A proline in a surface loop of orotate phosphoribosyltransferase sits at the heart of this binding site, with four side chains of a nanobody gathered around its ring. All structures here, and every gain or loss in binding, come from computation and have not been checked by experiment.

Target sequence: MSKSASRARLFEIIRRRSFGRGEVTLASGRKSDFYFNLKPTMLDPEGATLLAELTYEALKDDNLDFIGGLEMGAVPLAGALAQISWIKGHPIAAFFVRKKPKEHGAKLAIEGLPRGETLQGKRVVIVEDVTTTGGSAMKAVESVRETGAEVVLVLTMVDREEGATDTFGAAGLPFRSLYKASEFLKA

Starting nanobody: EVQLVESGGGLVQPGGSLRLSCAASGFTFSSYLMSWVRQAPGKGLEWVSYITDNGRDINYADSVKGRFTISRDNSKNTLYLQMNSLRAEDTASYYCARRDKYSPGFDVWGQGTLVTVSS

Modelled complex:
Amino acid sequence: MSKSASRARLFEIIRRRSFGRGEVTLASGRKSDFYFNLKPTMLDPEGATLLAELTYEALKDDNLDFIGGLEMGAVPLAGALAQISWIKGHPIAAFFVRKKPKEHGAKLAIEGLPRGETLQGKRVVIVEDVTTTGGSAMKAVESVRETGAEVVLVLTMVDREEGATDTFGAAGLPFRSLYKASEFLKA
Amino acid sequence: EVQLVESGGGLVQPGGSLRLSCAASGFTFSSYLMSWVRQAPGKGLEWVSYITDNGRDINYADSVKGRFTISRDNSKNTLYLQMNSLRAEDTASYYCARRDKYSPGFDVWGQGTLVTVSS
Repeated sequence: MSKSASRARLFEIIRRRSFGRGEVTLASGRKSDFYFNLKPTMLDPEGATLLAELTYEALKDDNLDFIGGLEMGAVPLAGALAQISWIKGHPIAAFFVRKKPKEHGAKLAIEGLPRGETLQGKRVVIVEDVTTTGGSAMKAVESVRETGAEVVLVLTMVDREEGATDTFGAAGLPFRSLYKASEFLKA
Repeated sequence: EVQLVESGGGLVQPGGSLRLSCAASGFTFSSYLMSWVRQAPGKGLEWVSYITDNGRDINYADSVKGRFTISRDNSKNTLYLQMNSLRAEDTASYYCARRDKYSPGFDVWGQGTLVTVSS
């Protein structure tokens, strides 16, 4: 299946399983007339496969060591990507960042590495399932950078087009998306 | 000494075009993401655009998308910004900036070049 055909097929899966219209209140407290929940697509066998393949194609030329992001949304993506990258011959290992600190004022913990190992000196991509302002991903970026890793880029499955480009641009972070919300709104 | 030197600013009428250049020296230009950042009189810094070291990733602020084009020539150590369909709101000092690989933001800045869009 061509990349264009795979992207079109995955678009339909996301539209059917993960996209909805109607007034909702987002976790931020803001109102919206649409929503995305990528988990039904990420946990569907065809959806998971297409997401992993398209993500791999987007990342394969960036010389990356690790993929990860904030739990829980990034976890299925990171795991599936690690598997596909091995099969394709360009291994990228996975990790995730905990959503809350262990203690007051503590930085977010990084999980998935053997005891005593860190991301120091590694080239890392941060992934999200759905990106709004970019604030959540920036917290994961900060935690990863504190280990001495280089965050090469941020990749989201769906960009809601709510300011993330400016957020990451001001921070000097390349930001890519597989899809933009506007694609689903016009369909 | 690490330096970034902008040029190409000036006075232009609304709807006009300008091309900014940024000459880099003292570091391996081809290894760095580069940005344009602007500051309107009396305002804060506003990120405009970036281009990665190899040119694979380019993004623009919504305020300039479709009108501005960033590019680079690694063989000449030069960053460019083509500005078309200029508006009064584009009046600002334009800075070339180098990304810090390990800290948030930018660690080397040029002196800036002034762009004034006025009738």

Numbering runs sequentially along each chain, not by an antibody scheme. The proline is the target's Pro174, and the binder meets it with Leu33, Tyr50, Thr52 and Asp57. Each design is built on and compared with the baseline, the best sequence so far.

## Design 1: Leu33Tyr

The binder's Leu33, in CDR1, rests against target Pro174. Swapping it for tyrosine is predicted to be harmful. Tyr33 still meets the proline, but binder Tyr50 loses target Leu173, and binder Asn59 loses its hydrogen bond to the target's Phe175 backbone. The larger ring probably nudges CDR2 out of place.

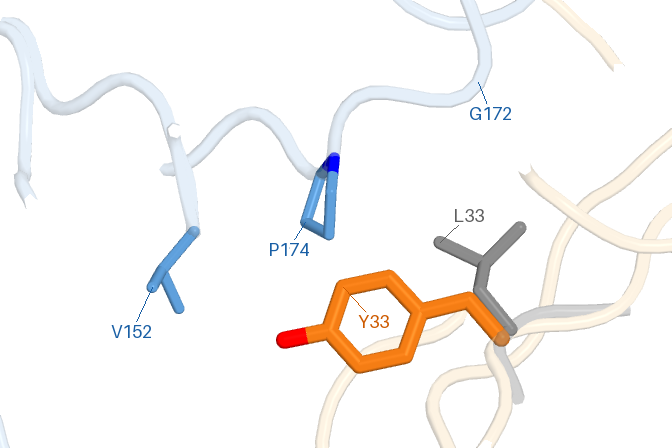
Leu33Tyr, with the old side chain in gray, the new one in orange, and target Val152, Gly172 and Pro174 in blue. Each close-up shows one of several predicted models, with close polar atoms joined by dashes; the description keeps to bonds found in a majority of the models.

## Design 2: Ser103Ala

Ser103, in the binder's CDR3, only grazes target Arg145. Alanine is predicted to be harmless but no help, and is not kept. It grazes the same arginine, suggesting that the serine hydroxyl contributes little.

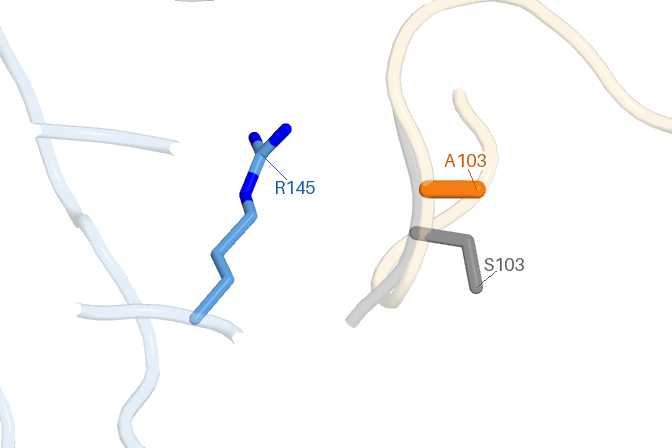
Ser103Ala beside target Arg145.

## Design 3: Tyr102Thr

The binder's Tyr102, also in CDR3, lies against target Glu150. With threonine there, the design outperforms in silico and becomes the baseline. Thr102 has no lasting contact with the target, so the contacts do not explain the gain. Perhaps the loop settles more easily without the bulky ring.

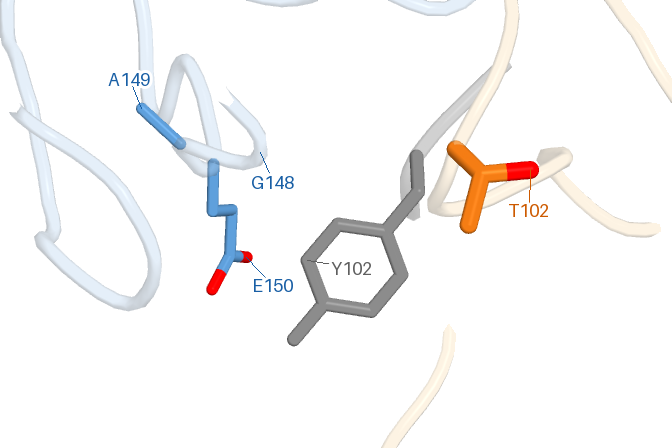
Tyr102Thr with target Gly148, Ala149 and Glu150.

## Design 4: Asn59Thr + Arg99Pro + Ser103Arg

Binder Asn59, in CDR2, touches target Thr165 and hydrogen-bonds to the Phe175 backbone. In CDR3, Arg99 bonds to the target's Val151 backbone and touches Gly172, while binder Ser103 grazes target Arg145.

The calculation strongly disfavors the trio. Thr59 and Pro99 make neither hydrogen bond, and Arg103 still only brushes the target. Losing two polar anchors may matter, but no single swap can be blamed.

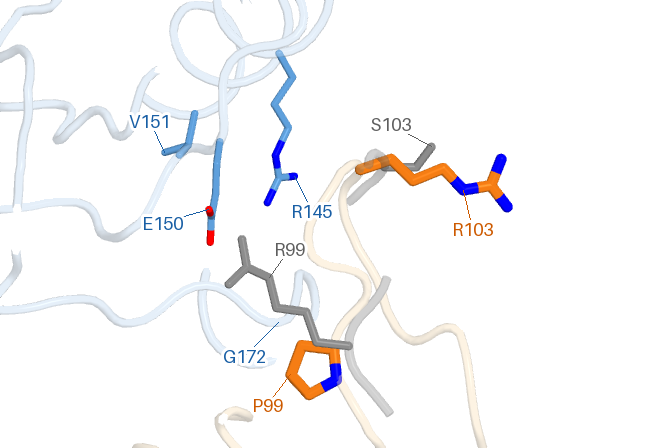
Arg99Pro + Ser103Arg with target Arg145, Glu150, Val151 and Gly172.

## Design 5: Arg99Val

Besides its contacts with target Val151 and Gly172, binder Arg99 sits near the like charge of target Arg145. The valine design is predicted to bind far worse. Val99 keeps only the Gly172 contact, while binder Leu33 and Asp57 lose touch with target Gly172 and Pro174, respectively. The lost hydrogen bond need not be the cause: a side chain that branches near the backbone may fit poorly here and shift the interface.

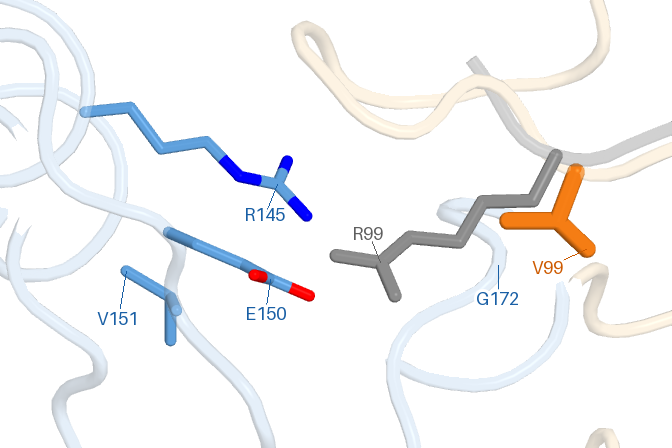
Arg99Val with target Arg145, Glu150, Val151 and Gly172.

## Design 6: Thr102Pro

Binder Thr102 has no regular partner on the target. Proline comes out neutral in the calculation, so threonine stays. Pro102 just brushes target Arg145, and the position seems to accept either compact residue.

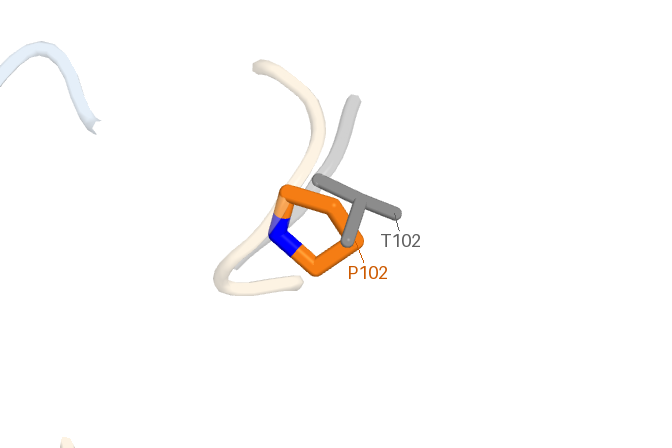
Thr102Pro, with no target residue near enough to draw.

## Design 7: Leu33Phe + Tyr50Arg + Arg99Leu

Binder Tyr50, in CDR2, covers target Gly169, Leu173 and Pro174 and hydrogen-bonds to the Phe175 backbone. Binder Leu33 touches target Gly172 and Pro174, and binder Arg99 reaches target Val151 and Gly172.

This design underperforms badly in silico, and the model finds no reliable placement for it. A flexible, charged arginine may be a poor substitute for the tyrosine ring, though the other swaps could contribute.

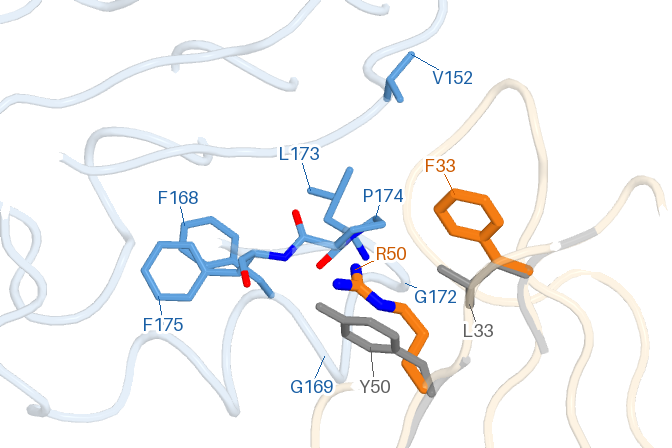
Leu33Phe + Tyr50Arg, overlaid on the baseline pose, with target Gly169, Gly172, Pro174 and Phe175.

## Design 8: Asn59Ile

The binder's Asn59 lies against target Thr165 and bonds to the Phe175 backbone. Isoleucine is predicted to be very harmful, leaving the binding geometry uncertain. It is similar in size to asparagine but branched and nonpolar, so the site probably needs the amide's hydrogen bond.

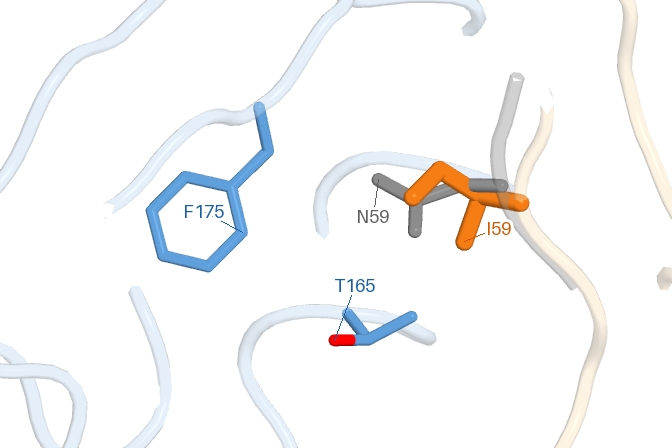
Asn59Ile with target Thr165 and Phe175.

## Design 9: Asp57Trp + Asn59Phe + Gly105Tyr

Binder Asp57, in CDR2, forms a salt bridge with target Arg176 and touches Pro174. Binder Asn59 bonds to target Phe175, and Gly105 in CDR3 shares a backbone-to-backbone hydrogen bond with target Ala171.

The three aromatic swaps are strongly disfavored by the calculation, and no trustworthy complex emerges. Added bulk and lost polar partners are both plausible causes.

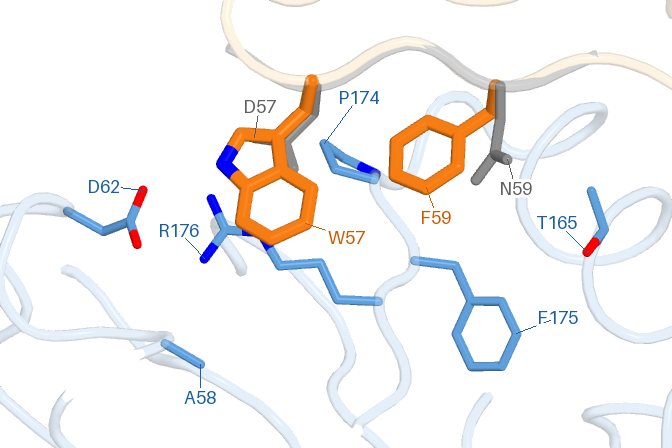
Asp57Trp + Asn59Phe, overlaid on the baseline pose, with target Asp62, Thr165, Pro174, Phe175 and Arg176.

## Design 10: Gly105Phe

Binder Gly105 holds target Ala171 through its backbone alone. With phenylalanine, predicted binding is far worse. Phe105 makes no lasting contact, and binder Arg99 also loses its bond to target Val151. Having no side chain, glycine probably lets the two backbones approach more closely than a bulky residue can.

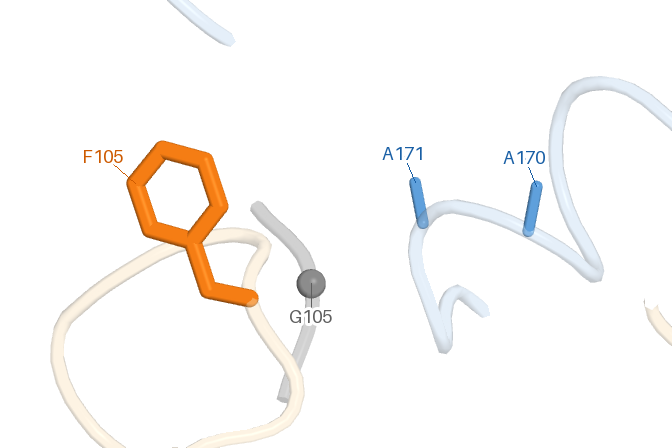
Gly105Phe beside target Ala170 and Ala171.

## Design 11: Asn59Gln + Arg99Val + Pro104Asp

Binder Asn59 and Arg99 bond to the target backbone at Phe175 and Val151, while Pro104 in CDR3 leans on target Met138 and Arg145. The combination underperforms by a wide margin in silico and cannot be placed with confidence. Arg99Val was already very harmful alone, so little can be learned about the other two swaps.

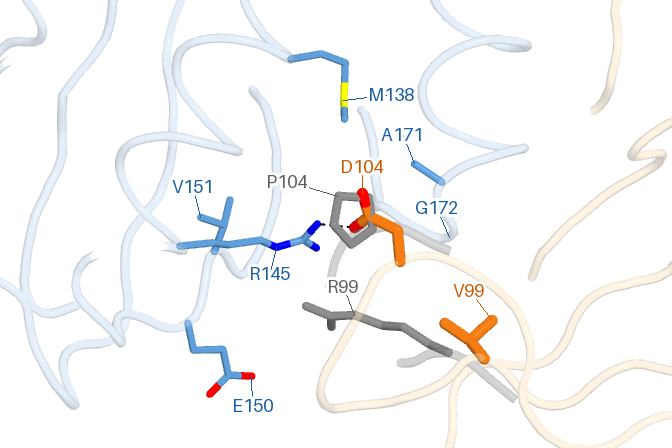
Arg99Val + Pro104Asp with target Met138, Arg145, Val151 and Gly172.

## Design 12: Phe106Tyr

Phe106, in the binder's CDR3, rests on target Ala170 and Gly172. The calculation favors tyrosine, which joins Thr102 in the baseline.

The ring keeps both contacts, and Tyr106 adds hydrogen bonds to the target backbone at Gly169 and Gly172. Glycines leave their backbone accessible, which probably suits the new hydroxyl. The gain comes even though binder Arg99 loses its bond to target Val151.

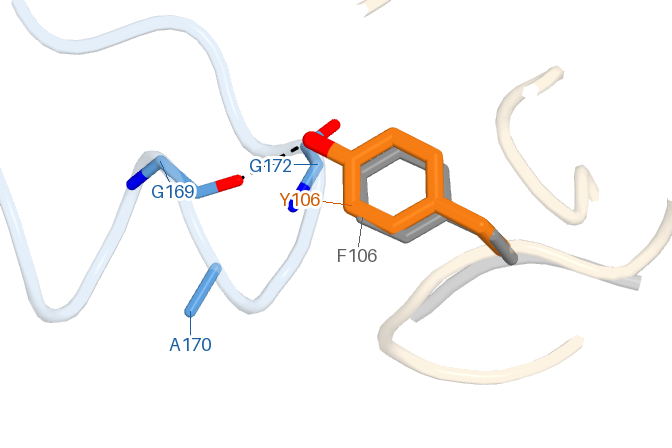
Phe106Tyr with target Gly169, Ala170 and Gly172.

## Design 13: Tyr50Ala + Thr52Asp + Tyr106Phe

Binder Tyr50 and Thr52 flank target Pro174, and both binder tyrosines, Tyr50 and Tyr106, hydrogen-bond to the target backbone. These swaps are predicted to be very harmful together, and the model settles on no dependable arrangement. Removing a ring and both tyrosine hydroxyls while placing a charge beside the nonpolar proline could each carry a cost.

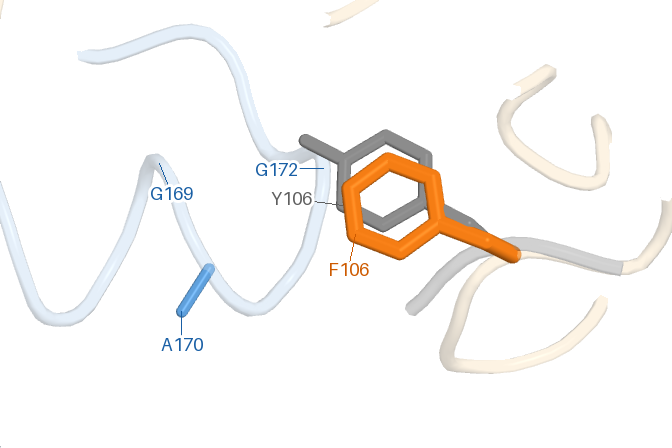
Tyr106Phe, overlaid on the baseline pose, with target Gly169, Ala170 and Gly172.

## Design 14: Leu33Gly + Arg56Lys + Arg99Gln

Binder Leu33 covers target Gly172 and Pro174, while binder Arg99 now touches only Gly172. Arg56, in CDR2, bonds to the target's Asp61 backbone and forms a salt bridge with target Asp62.

The design is predicted to bind far worse. Lys56 keeps the salt bridge but loses Asp61, Gln99 bonds to the Gly172 backbone, and Gly33 falls out of contact. Binder Tyr50 also loses its bond to target Phe175. A gap beside the proline may unsettle CDR2, although no swap is isolated.

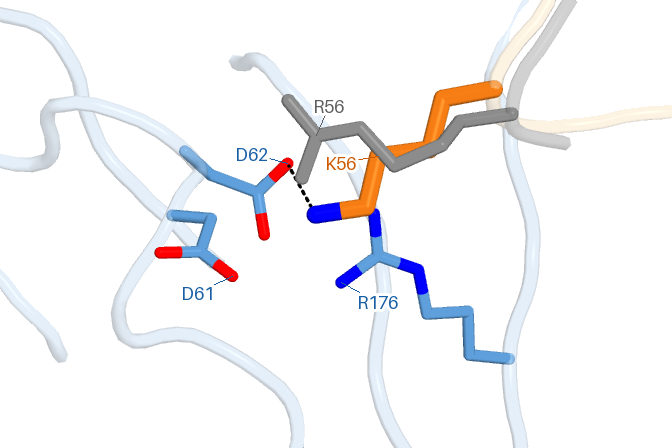
Arg56Lys with target Asp61, Asp62 and Arg176.

## Design 15: Leu33Phe + Asn59Ser + Gly105Leu

These swaps replace the binder's Leu33 over target Pro174, along with Asn59 and Gly105, which bond to target Phe175 and Ala171. The calculation strongly disfavors the result and leaves its position on the target unresolved. Each position has already responded poorly to a different single swap, so any of them may contribute.

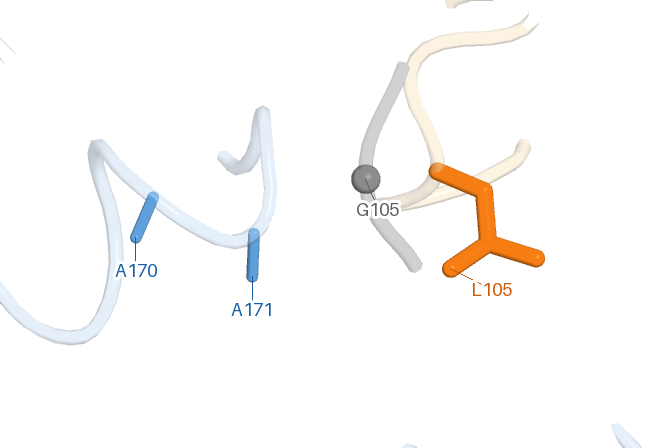
Gly105Leu, overlaid on the baseline pose, with target Ala170 and Ala171.

## Design 16: Ser31Asp + Arg99Gly + Asp107Gly

Binder Ser31 in CDR1 and Asp107 in CDR3 have no consistent target contact, while Arg99 touches target Gly172. Together the swaps are predicted to be helpful, and all three enter the baseline.

None of the new residues holds a contact, but the backbone of binder Ser103 gains a hydrogen bond to target Arg145. The glycines may let CDR3 adjust its shape, and removing a positive charge may ease the approach to Arg145. The credit belongs to the set.

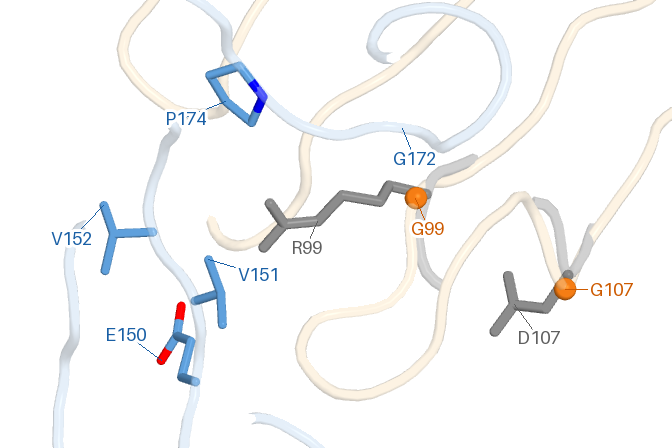
Arg99Gly + Asp107Gly with target Glu150, Val151, Gly172 and Pro174.

## Design 17: Leu33Lys + Ser103Asp + Tyr106His

Binder Leu33 covers target Gly172 and Pro174, binder Ser103 bonds to target Arg145, and binder Tyr106 bonds to target Gly169 and Gly172. In silico, this design underperforms severely and yields no credible complex. Lysine may put a charge in a nonpolar spot, and histidine may be too short to reproduce the tyrosine's bonds, but these effects cannot be separated.

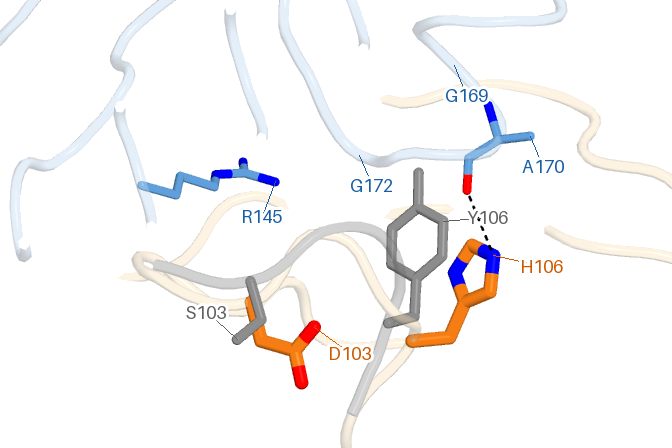
Ser103Asp + Tyr106His with target Arg145, Gly169, Ala170 and Gly172.

## The resulting nanobody

Design 16 is the best overall. It carries Ser31Asp + Arg99Gly + Tyr102Thr + Phe106Tyr + Asp107Gly and is predicted to bind far better than the start, with a confidently modelled interface.

Final sequence: EVQLVESGGGLVQPGGSLRLSCAASGFTFSDYLMSWVRQAPGKGLEWVSYITDNGRDINYADSVKGRFTISRDNSKNTLYLQMNSLRAEDTASYYCARGDKTSPGYGVWGQGTLVTVSS

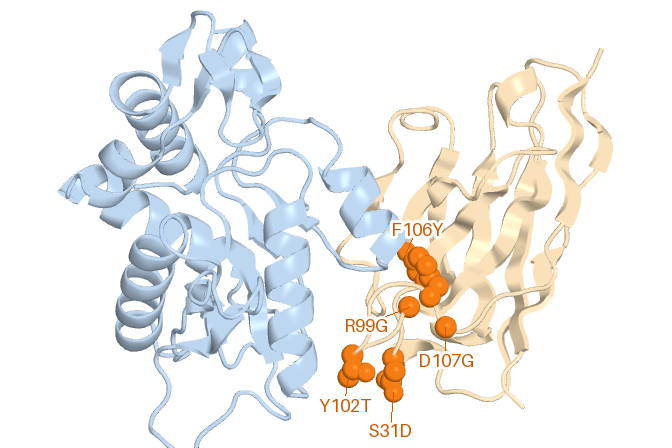
The final complex, with the target in pale blue, the binder in pale orange and the changed side chains as orange spheres.

The predictions favor a binder that covers target Pro174 and hydrogen-bonds to the exposed backbone around it. On the binder, that means a medium-sized nonpolar Leu33, an aromatic Tyr50 and a small Thr52 around the proline, with framework Trp47 against the neighboring helix. The backbone bonds come chiefly from Tyr50, the short amide of Asn59, an unencumbered Gly105 and the hydroxyl of Tyr106. Binder Arg56 and Asp57 add salt bridges to target Asp62 and Arg176. Single swaps support the choices at 33, 59, 105 and 106, while the others rest on modelled contacts and, for most, combined swaps.

The room for change lies mainly in CDR3, where the calculation prefers a compact residue at 102 and favors glycines at 99 and 107 in company with Asp31. It argues against valine at 99, a large ring at 33, a nonpolar replacement for Asn59 and bulk at 105.